The target was a TetR family transcriptional regulator from Pseudovibrio.

Target sequence: MSIAEILTAKGRAADLLSAARDAFLSQGYKKTSVSEIADASGISMAHIYNFYPSKIDLACAVVAAEVVKLVARLETATDPNASASARLSKFLLMEFEETYRLLELNQGLADCLQVLERKRPEDFEELFRLVRQPMHTILHSGNLAEEFDLREVSQVARNIHAATMKFRFPQLHSQEPYDIQRKECIGVIKLVLKGVERR

Starting nanobody, numbered sequentially along the chain: QVQLQESGGGLVQAGGSLRLSCAASGNTSIINLMGWYRQAPGKEREFVAGIRGGRTNYADSVKGRFTISRDNAKNTVYLQMNSLKPEDTAVYYCAARLRITFLYYWGQGTQVTVSS

A model of the two together, with the target as the first chain:
């Protein structure tokens, strides 16, 4: 198959991802076959492999698409006219809320995330770097507004993300009820704010 | 958009060597992984070697015989193929994977034929 044929099927890549999303997020990585995705999308298995050369590559693309949508929702969840502290607090709480909801609504997503972490750890880490980007913007704007006085904004963003890891896809980390985890998340956010706010 | 141009294929005797090149052009800043796949007649395309940020990965069938490398200044990836076997006969495709979408782009392929 030539590259030109692959390029002219570019709109079909979106149809492929939609069918793959429905399969992977409902039943997980392990129970999904490429042949059932081919049937659902109307794209032959040979053509699927020209877009994504393996099942794990296709699953990576599905998870990546969900992460891009998540980042967009987190960016719109904060009020650009609010203080940097208020935006940071809202971003971290919404990251908890949205990732909790994603696992609640998509029964196969946990399996996909676990398989991706094991088989594609560098891709997994890159996706979390994408989620961190809006927080980096908030921290930088806080420095410009003199709400914060941070020397290494990128490192601070990584530290905050590490400190709040339990509250990203929280069902993967704890069996505690939603309300208890939310209360803990709010408490950790308060500690983070005390650590970044200018005194 | 990304364009990939392969070169270096040809006919070689078993035990010989070839060096494939793949030059990337266009919006290369969005590529996070480059590599090589191959497809023999009647078979599915299979992974051969990949390179990401200086890290390399190889299919078991080529480990110790093939070496992937990158020249960042030229945006070019190389596949040094040593101790070639007739089983290595295939069309070799350069692949580039996009950073965020993980979509693959492919070159047109270059024929490698290993005679016994």
């Amino acid at each position: 198959m030539s590259i030109a044929e692959i390029l002219t099927a570019k709109g079909r890549a979106a149809d492929l991802l939609s069918a793959a999303r429905d399969a992977f997020l409902s039943q997980g990585y392990k129970k999904t076959s490429v042949s059932e995705i081919a049937d659902a999308s109307g794209i032959s298995m040979a053509h699927i492999y020209n877009f994504y050369p393996s099942k794990i590559d296709l699953a990576c693309a599905v998870v990546a698409a969900e992460v891009v949508k998540l980042v967009a929702r987190l960016e719109t969840a904060t009020d650009p006219n609010a203080s940097a502290s208020a935006r940071l607090s809202k971003f971290l709480l919404m990251e908890f809320e949205e990732t909790y909801r994603l696992l609640e609504l998509n029964q196969g997503l946990a399996d996909c995330l676990q398989v991706l972490e094991r088989k594609r750890p560098e891709d997994f880490e890159e996706l979390f770097r994408l989620v961190r980007q809006p927080m980096h913007t908030i921290l930088h704007s806080g420095n410009l507004a003199e709400e914060f006085d941070l020397r290494e904004v990128s490192q601070v963003a990584r530290n905050i993300h590490a400190a709040t890891m339990k509250f990203r896809f929280p069902q993967l980390h704890s069996q505690e009820p939603y309300d208890i985890q939310r209360k803990e998340c709010i408490g950790v956010i308060k500690l983070v704010l005390k650590g970044v706010e200018r005194r | 958009q990304v364009q990939l141009q392969e070169s270096g294929g040809g006919l070689v005797q078993a035990g010989g060597s070839l060096r494939l090149s793949c030059a990337a052009s266009g919006n290369t800043s969005i590529i996070n992984l480059m590599g090589w796949y191959r497809q023999a007649p009647g078979k599915e395309r299979e992974f051969v070697a990949g390179i990401r940020g200086g890290r390399t990965n190889y299919a078991d069938s080529v480990k110790g015989r093939f070496t992937i490398s990158r020249d960042n200044a030229k945006n070019t990836v190389y596949l040094q193929m040593n101790s070639l076997k007739p089983e290595d006969t295939a069309v070799y495709y350069c692949a580039a994977r996009l950073r965020i979408t993980f979509l693959y782009y492919w070159g047109q392929g270059t024929q490698v034929t290993v005679s016994s």

All structures and binding effects described here were predicted by a model, and none was observed experimentally.

Trial 1 introduced Arg52Asn/Arg97His into the starting nanobody, which served as the first reference, and the variant underperformed it in silico by a wide margin. In the reference, Arg52 in CDR2 formed salt bridges with target Glu122, Asp123 and Glu126. Arg97 in CDR3 also paired with target Asp123, while lying near the like charge of target Arg120. The variant could not be placed reliably on the target. Removing both arginines may have left too little to hold this acidic patch, although their contributions were not separated.

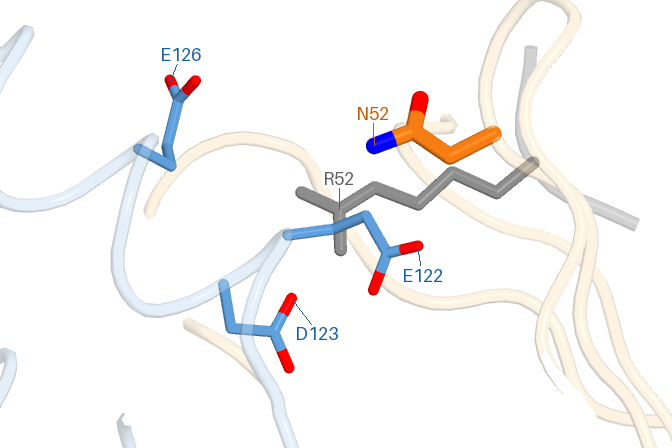
Arg52Asn beside target Glu122, Asp123 and Glu126, with the old side chain in gray, the new one in orange and target residues in blue. Each close-up shows one of several predicted models, with close polar atoms joined by dashes; some don't hold up in repeat predictions, and the text doesn't count them.

In trial 2, Leu103Trp/Tyr104Met was predicted to bind far more weakly than the reference. Within CDR3, Leu103 had rested against target Phe51 and Tyr52. Tyr104 had packed against target Pro53 and Asp57, hydrogen-bonded to that aspartate and shared a main-chain hydrogen bond with target Phe51. No dependable binding mode emerged. Methionine lacks the ring and hydroxyl of tyrosine, and tryptophan may have been too bulky for the leucine site.

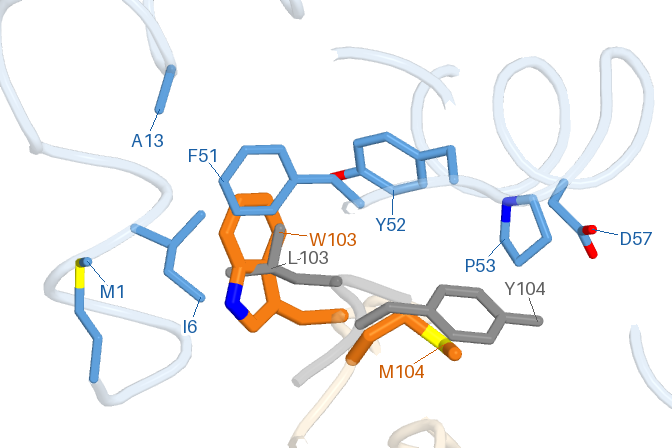
Leu103Trp/Tyr104Met with target Phe51, Tyr52, Pro53 and Asp57.

Phe102Trp/Leu103Asn, in trial 3, was far inferior by the score. Binder Phe102 had lain against the helical target residues Cys60, Ala61, Ala64 and Asp123. The variant's position was uncertain, so its contacts could not be assigned. A larger ring could have crowded those helices, while asparagine would offer target Phe51 and Tyr52 less nonpolar surface than leucine.

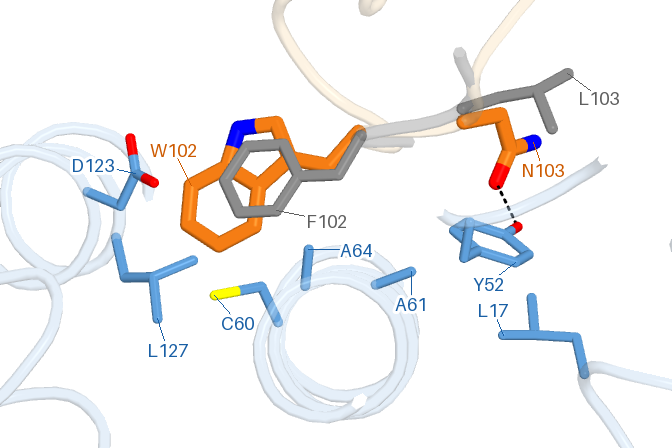
Phe102Trp/Leu103Asn among target Tyr52, Cys60, Ala61, Ala64 and Asp123.

Trial 4 tested Ile100Thr/Leu103Val, which was predicted to be deleterious. Thr100 in CDR3 kept the contact that isoleucine had made with target Leu130. The shorter Val103, however, lost target Phe51 and only grazed Tyr52, and binder Phe102 no longer packed against target Ala61. These changes suggested insufficient reach at position 103, without excluding a cost from the more polar threonine.

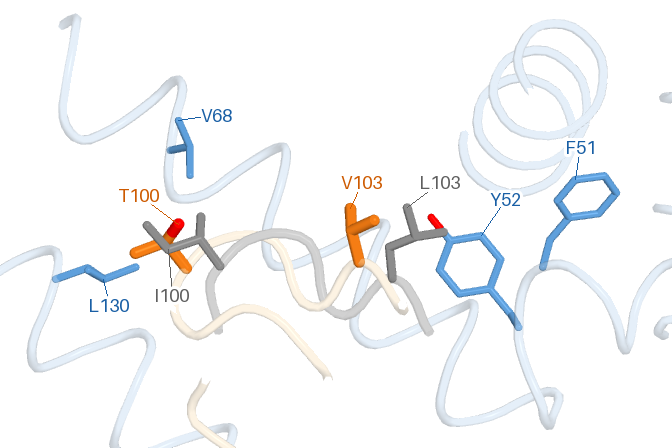
Ile100Thr/Leu103Val with target Phe51, Tyr52, Val68 and Leu130.

With Tyr104Val/Tyr105Phe, trial 5 greatly underperformed the reference in silico. Binder Tyr105 had made no stable target contact, whereas Tyr104 had engaged target Phe51, Pro53 and Asp57. The model found no convincing arrangement for the variant. Loss of the ring and hydroxyl at position 104 seemed the likelier cause, though neither mutation was tested alone.

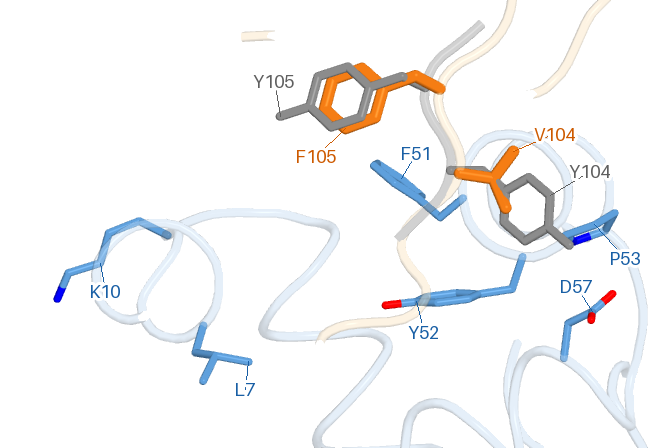
Tyr104Val/Tyr105Phe near target Lys10, Phe51, Pro53 and Asp57.

Trial 6 tested Arg52Gln/Thr101Val, which was predicted to bind more tightly than the reference. Gln52 exchanged the arginine's salt bridges to target Glu122, Asp123 and Glu126 for a hydrogen bond to Asp123. Val101 in CDR3, like the threonine before it, only brushed target Tyr52 and Ala61. A positive charge at binder position 52 therefore appeared dispensable, but the contacts did not explain the gain or show which mutation supplied it. Both were carried forward in the new reference.

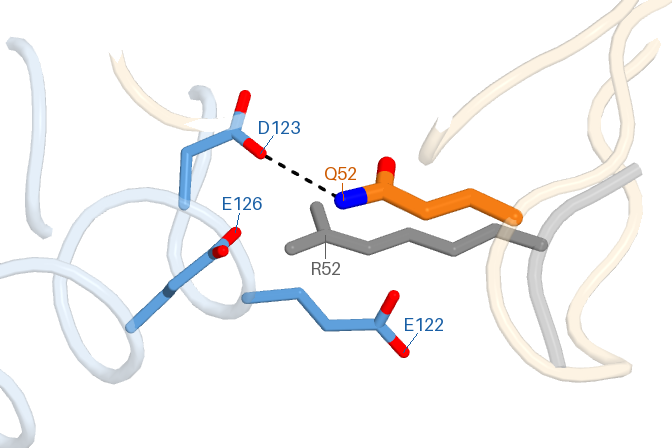
Arg52Gln beside target Glu122, Asp123 and Glu126.

Asn32His/Arg97Lys, in trial 7, was far inferior to this reference by the score. Asn32 in CDR1 had hydrogen-bonded to target Glu126; His32 bonded to Asp123 instead and packed against both. Lys97 kept the salt bridge to target Asp123, added one to Asp57 and stayed near Arg120. Binder Arg55 gained a salt bridge to target Glu125 and binder Phe102 reached target Glu126, but binder Gln52 lost its bond to target Asp123. Competition for that aspartate may have mattered, yet the contacts accounted poorly for so large a decline.

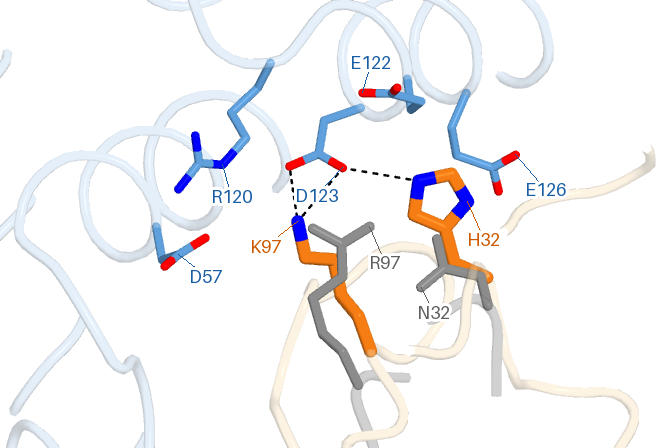
Asn32His/Arg97Lys with target Asp57, Arg120, Asp123 and Glu126.

In trial 8, Arg97Ser/Ile100Val was predicted to be strongly deleterious. The modelled complex was too uncertain to interpret. Serine is short and uncharged and could not reproduce the salt bridge to target Asp123, while valine would have less reach than isoleucine toward target Leu130. Either loss could have contributed.

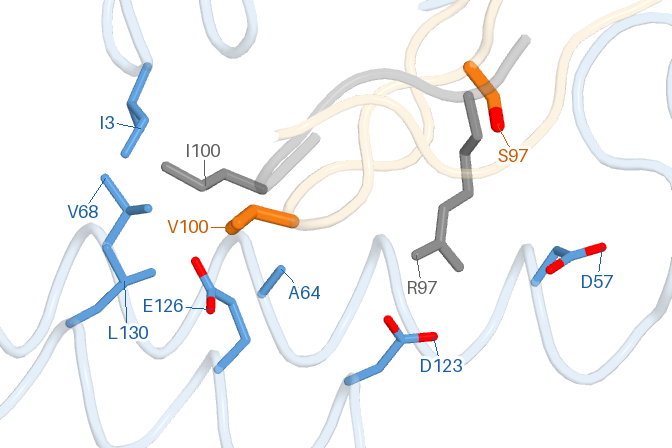
Arg97Ser/Ile100Val with target Asp57, Val68, Asp123 and Leu130.

Trial 9 combined Arg97Lys/Leu103Gln and underperformed the reference in silico. Lys97 preserved the salt bridge to target Asp123 and remained close to Arg120. Gln103 gave up the leucine's packing against target Phe51 and Tyr52, making only glancing contact with Ile6 and Tyr52. The backbone of binder Ile100 gained a hydrogen bond to target Glu126, while binder Gln52 again lost its bond to target Asp123. That loss accompanied both Lys97 variants, suggesting that charge alone might not replace arginine, although poorer packing at position 103 was also a plausible cause.

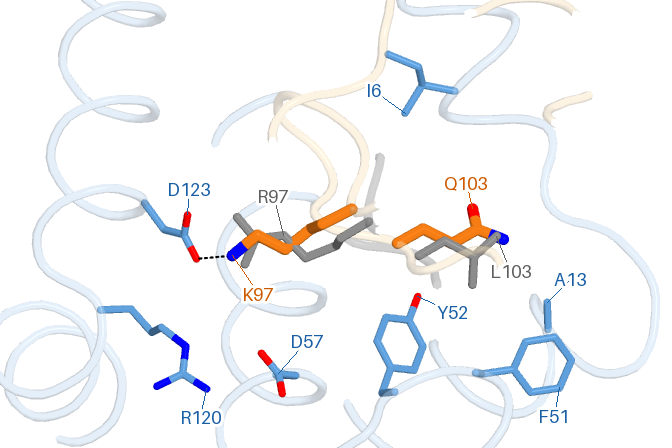
Arg97Lys/Leu103Gln with target Ile6, Phe51, Tyr52, Arg120 and Asp123.

For Arg99His/Tyr104Arg, in trial 10, binding was predicted to be much weaker. Arg99 in CDR3 had formed a salt bridge with target Glu126, which a mostly neutral histidine would be unlikely to sustain. Arg104 could in principle have paired with target Asp57, but it lacked the ring that had covered target Pro53. No reliable placement was obtained to check either idea.

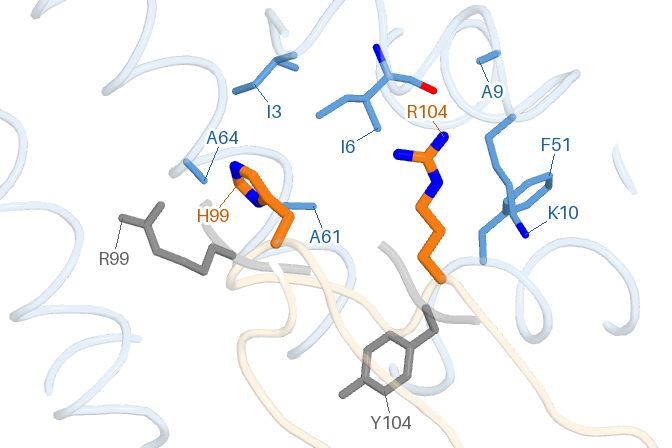
Arg99His/Tyr104Arg laid onto the reference pose, with target Ile3, Ile6, Lys10, Phe51 and Ala61.

Trial 11, Leu103Gln/Tyr104Glu, was far inferior by the score. The variant had no well-defined position on the target. Both side chains that had packed along the target segment from Phe51 to Pro53 became more polar, probably weakening that packing. Glu104 might also have been repelled by target Asp57, the tyrosine's former hydrogen-bond partner.

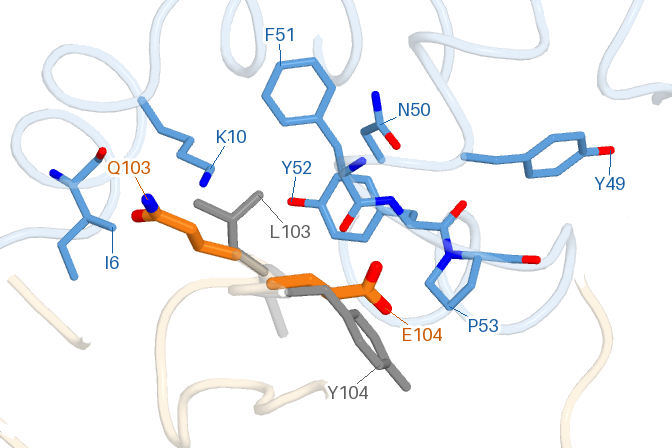
Leu103Gln/Tyr104Glu superimposed on the reference pose, with target Lys10, Phe51, Tyr52 and Pro53.

Phe102His/Tyr104Trp followed in trial 12 and underperformed heavily in silico. His102 still met target Cys60, Ala61, Ala64 and Asp123, but lacked the contact with target Leu127 that phenylalanine made in the reference. Trp104 packed against target Tyr52, Pro53 and Asp57 without the hydrogen bonds to Asp57 and the Phe51 backbone. Binder Leu103 also lost contact with target Phe51. Aromatic rings at both positions were thus apparently insufficient, and their size and polarity probably mattered too.

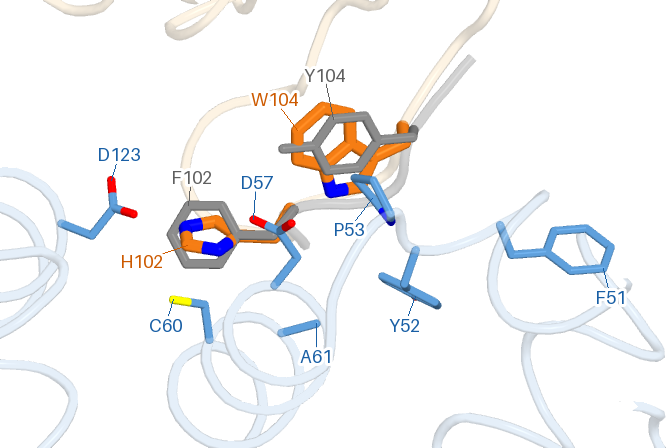
Phe102His/Tyr104Trp among target Phe51, Pro53, Asp57, Cys60, Ala61 and Asp123.

In trial 13, Phe102Ile/Leu103Gln was predicted to bind far more weakly. The model did not settle on a trustworthy complex. Isoleucine is hydrophobic, but its branched shape may have been a poor substitute for a flat ring against target Cys60, Ala64 and Leu127. Because Gln103 had already packed poorly in trial 9, the decline could not be assigned to position 102 alone.

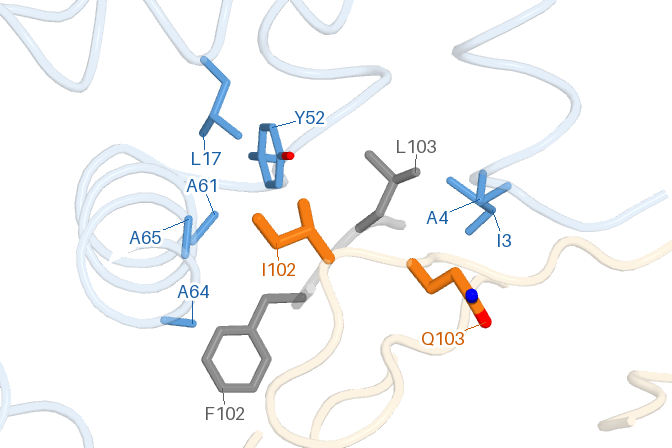
Phe102Ile/Leu103Gln near target Ile3, Tyr52, Ala61 and Ala64.

Trial 14 introduced Arg97Ala/Tyr104Phe, a pair predicted to be highly deleterious. Alanine removed the charge that had paired with target Asp123, and phenylalanine removed the hydroxyl suited to bonding with target Asp57. The binding geometry was unresolved. Losing polar links to both aspartates was a reasonable explanation, but the value of the hydroxyl itself remained unknown.

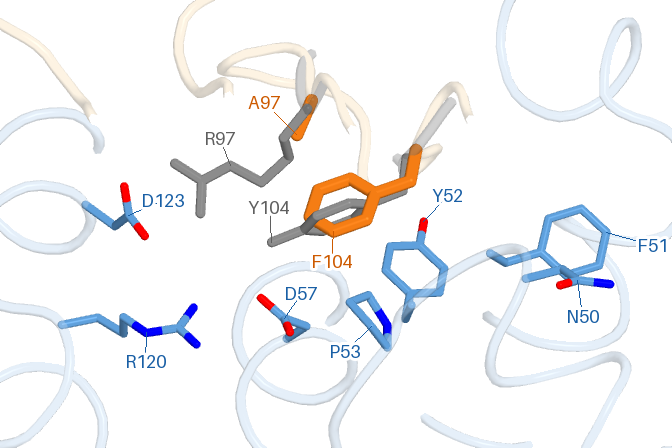
Arg97Ala/Tyr104Phe overlaid on the reference pose, with target Pro53, Asp57, Arg120 and Asp123.

Arg97Ala/Tyr105Trp, in trial 15, was far inferior by the score. It yielded no credible placement, even though binder Tyr104 was intact and the replaced Tyr105 had lacked a steady partner. This pointed to the salt bridge between binder Arg97 and target Asp123 as important despite the nearby target Arg120, although a clash from tryptophan could not be excluded.

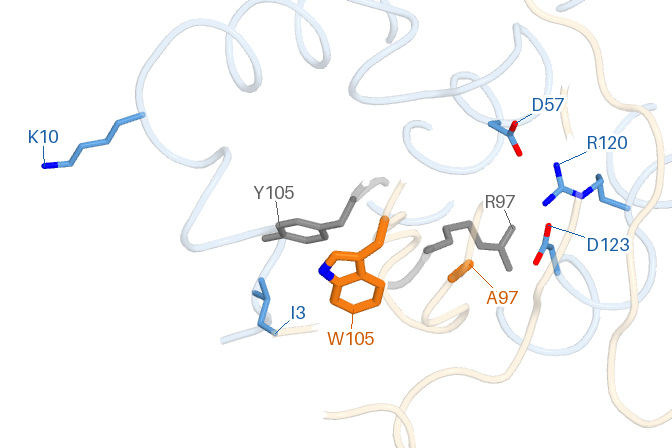
Arg97Ala/Tyr105Trp with target Ile3, Lys10, Asp57, Arg120 and Asp123.

Trial 16 combined Asn32Asp/Leu103Ile and outperformed the reference in silico. Ile103 retained packing against target Phe51 and Tyr52 and added target Lys10. More of CDR3 engaged the target's N-terminal region: binder Leu98 gained contact with target Ile6, binder Val101 met target Leu7, and the backbone of binder Tyr104 hydrogen-bonded to target Lys10. Asp32 lost the hydrogen bond to target Glu126 and sat near the like charge of target Asp123, which offered no evident advantage. The broader CDR3 packing was the more plausible source of the gain, though the mutations were not separated here. Both were kept, and this design became the reference.

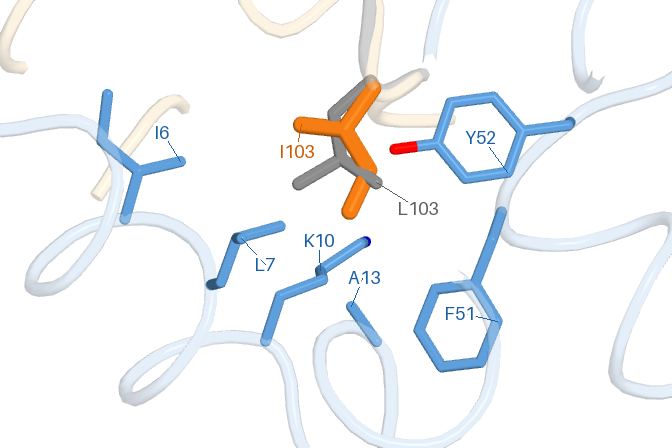
Leu103Ile among target Ile6, Leu7, Lys10, Phe51 and Tyr52.

In trial 17, Val101Ile/Ile103Leu was predicted to bind more weakly than that reference. Val101 had packed against target Ile3, Ile6 and Leu7, whereas Ile101 only skimmed target Tyr52 and Ala61. The restored Leu103 kept target Phe51 but lost Lys10 and Tyr52. Binder Leu98 also parted from target Ile6, and binder Phe102 from target Leu127. Small differences in length and branching at one or both positions appeared to govern how the loop was seated.

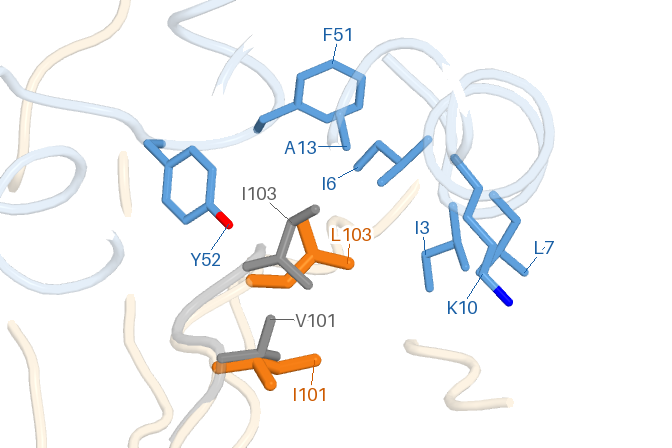
Val101Ile/Ile103Leu with target Ile3, Ile6, Leu7, Lys10, Phe51 and Tyr52.

The best design overall came from trial 16 and carried Asn32Asp/Arg52Gln/Thr101Val/Leu103Ile. It was far superior to the starting nanobody by the score, and its interface was modelled with confidence.

Final sequence: QVQLQESGGGLVQAGGSLRLSCAASGNTSIIDLMGWYRQAPGKEREFVAGIQGGRTNYADSVKGRFTISRDNAKNTVYLQMNSLKPEDTAVYYCAARLRIVFIYYWGQGTQVTVSS

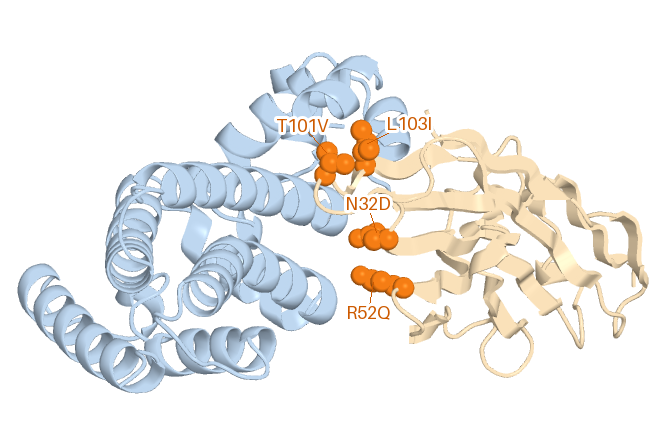
The whole final complex, with the target in pale blue, the binder in pale orange and side chains that differ from the start as orange spheres.

The predictions favored a binder whose CDR3 carried the interface through closely fitted hydrophobic side chains. Binder Phe102 lay against the target helices around Ala61 and Leu127, and binder Ile100 covered target Leu130. Binder Leu98, Val101 and Ile103 together engaged the target's N-terminal region and its Phe51 and Tyr52. Tyrosine was preferred at position 104, where it combined packing on target Pro53 with hydrogen bonds to target Asp57 and the Phe51 backbone. Framework Tyr37 and Trp106, which were never varied, also bordered target Pro53.

At the target's acidic patch, the favored design retained binder Arg97 for target Asp123 and binder Arg55 for target Glu122, while accepting a neutral glutamine at position 52. The predictions argued against replacing binder Arg97, Phe102 or Tyr104, even with similar residues, and against polar, shorter or much bulkier side chains at position 103. Because every trial changed two residues, these preferences were inferred from patterns across variants rather than established for single mutations.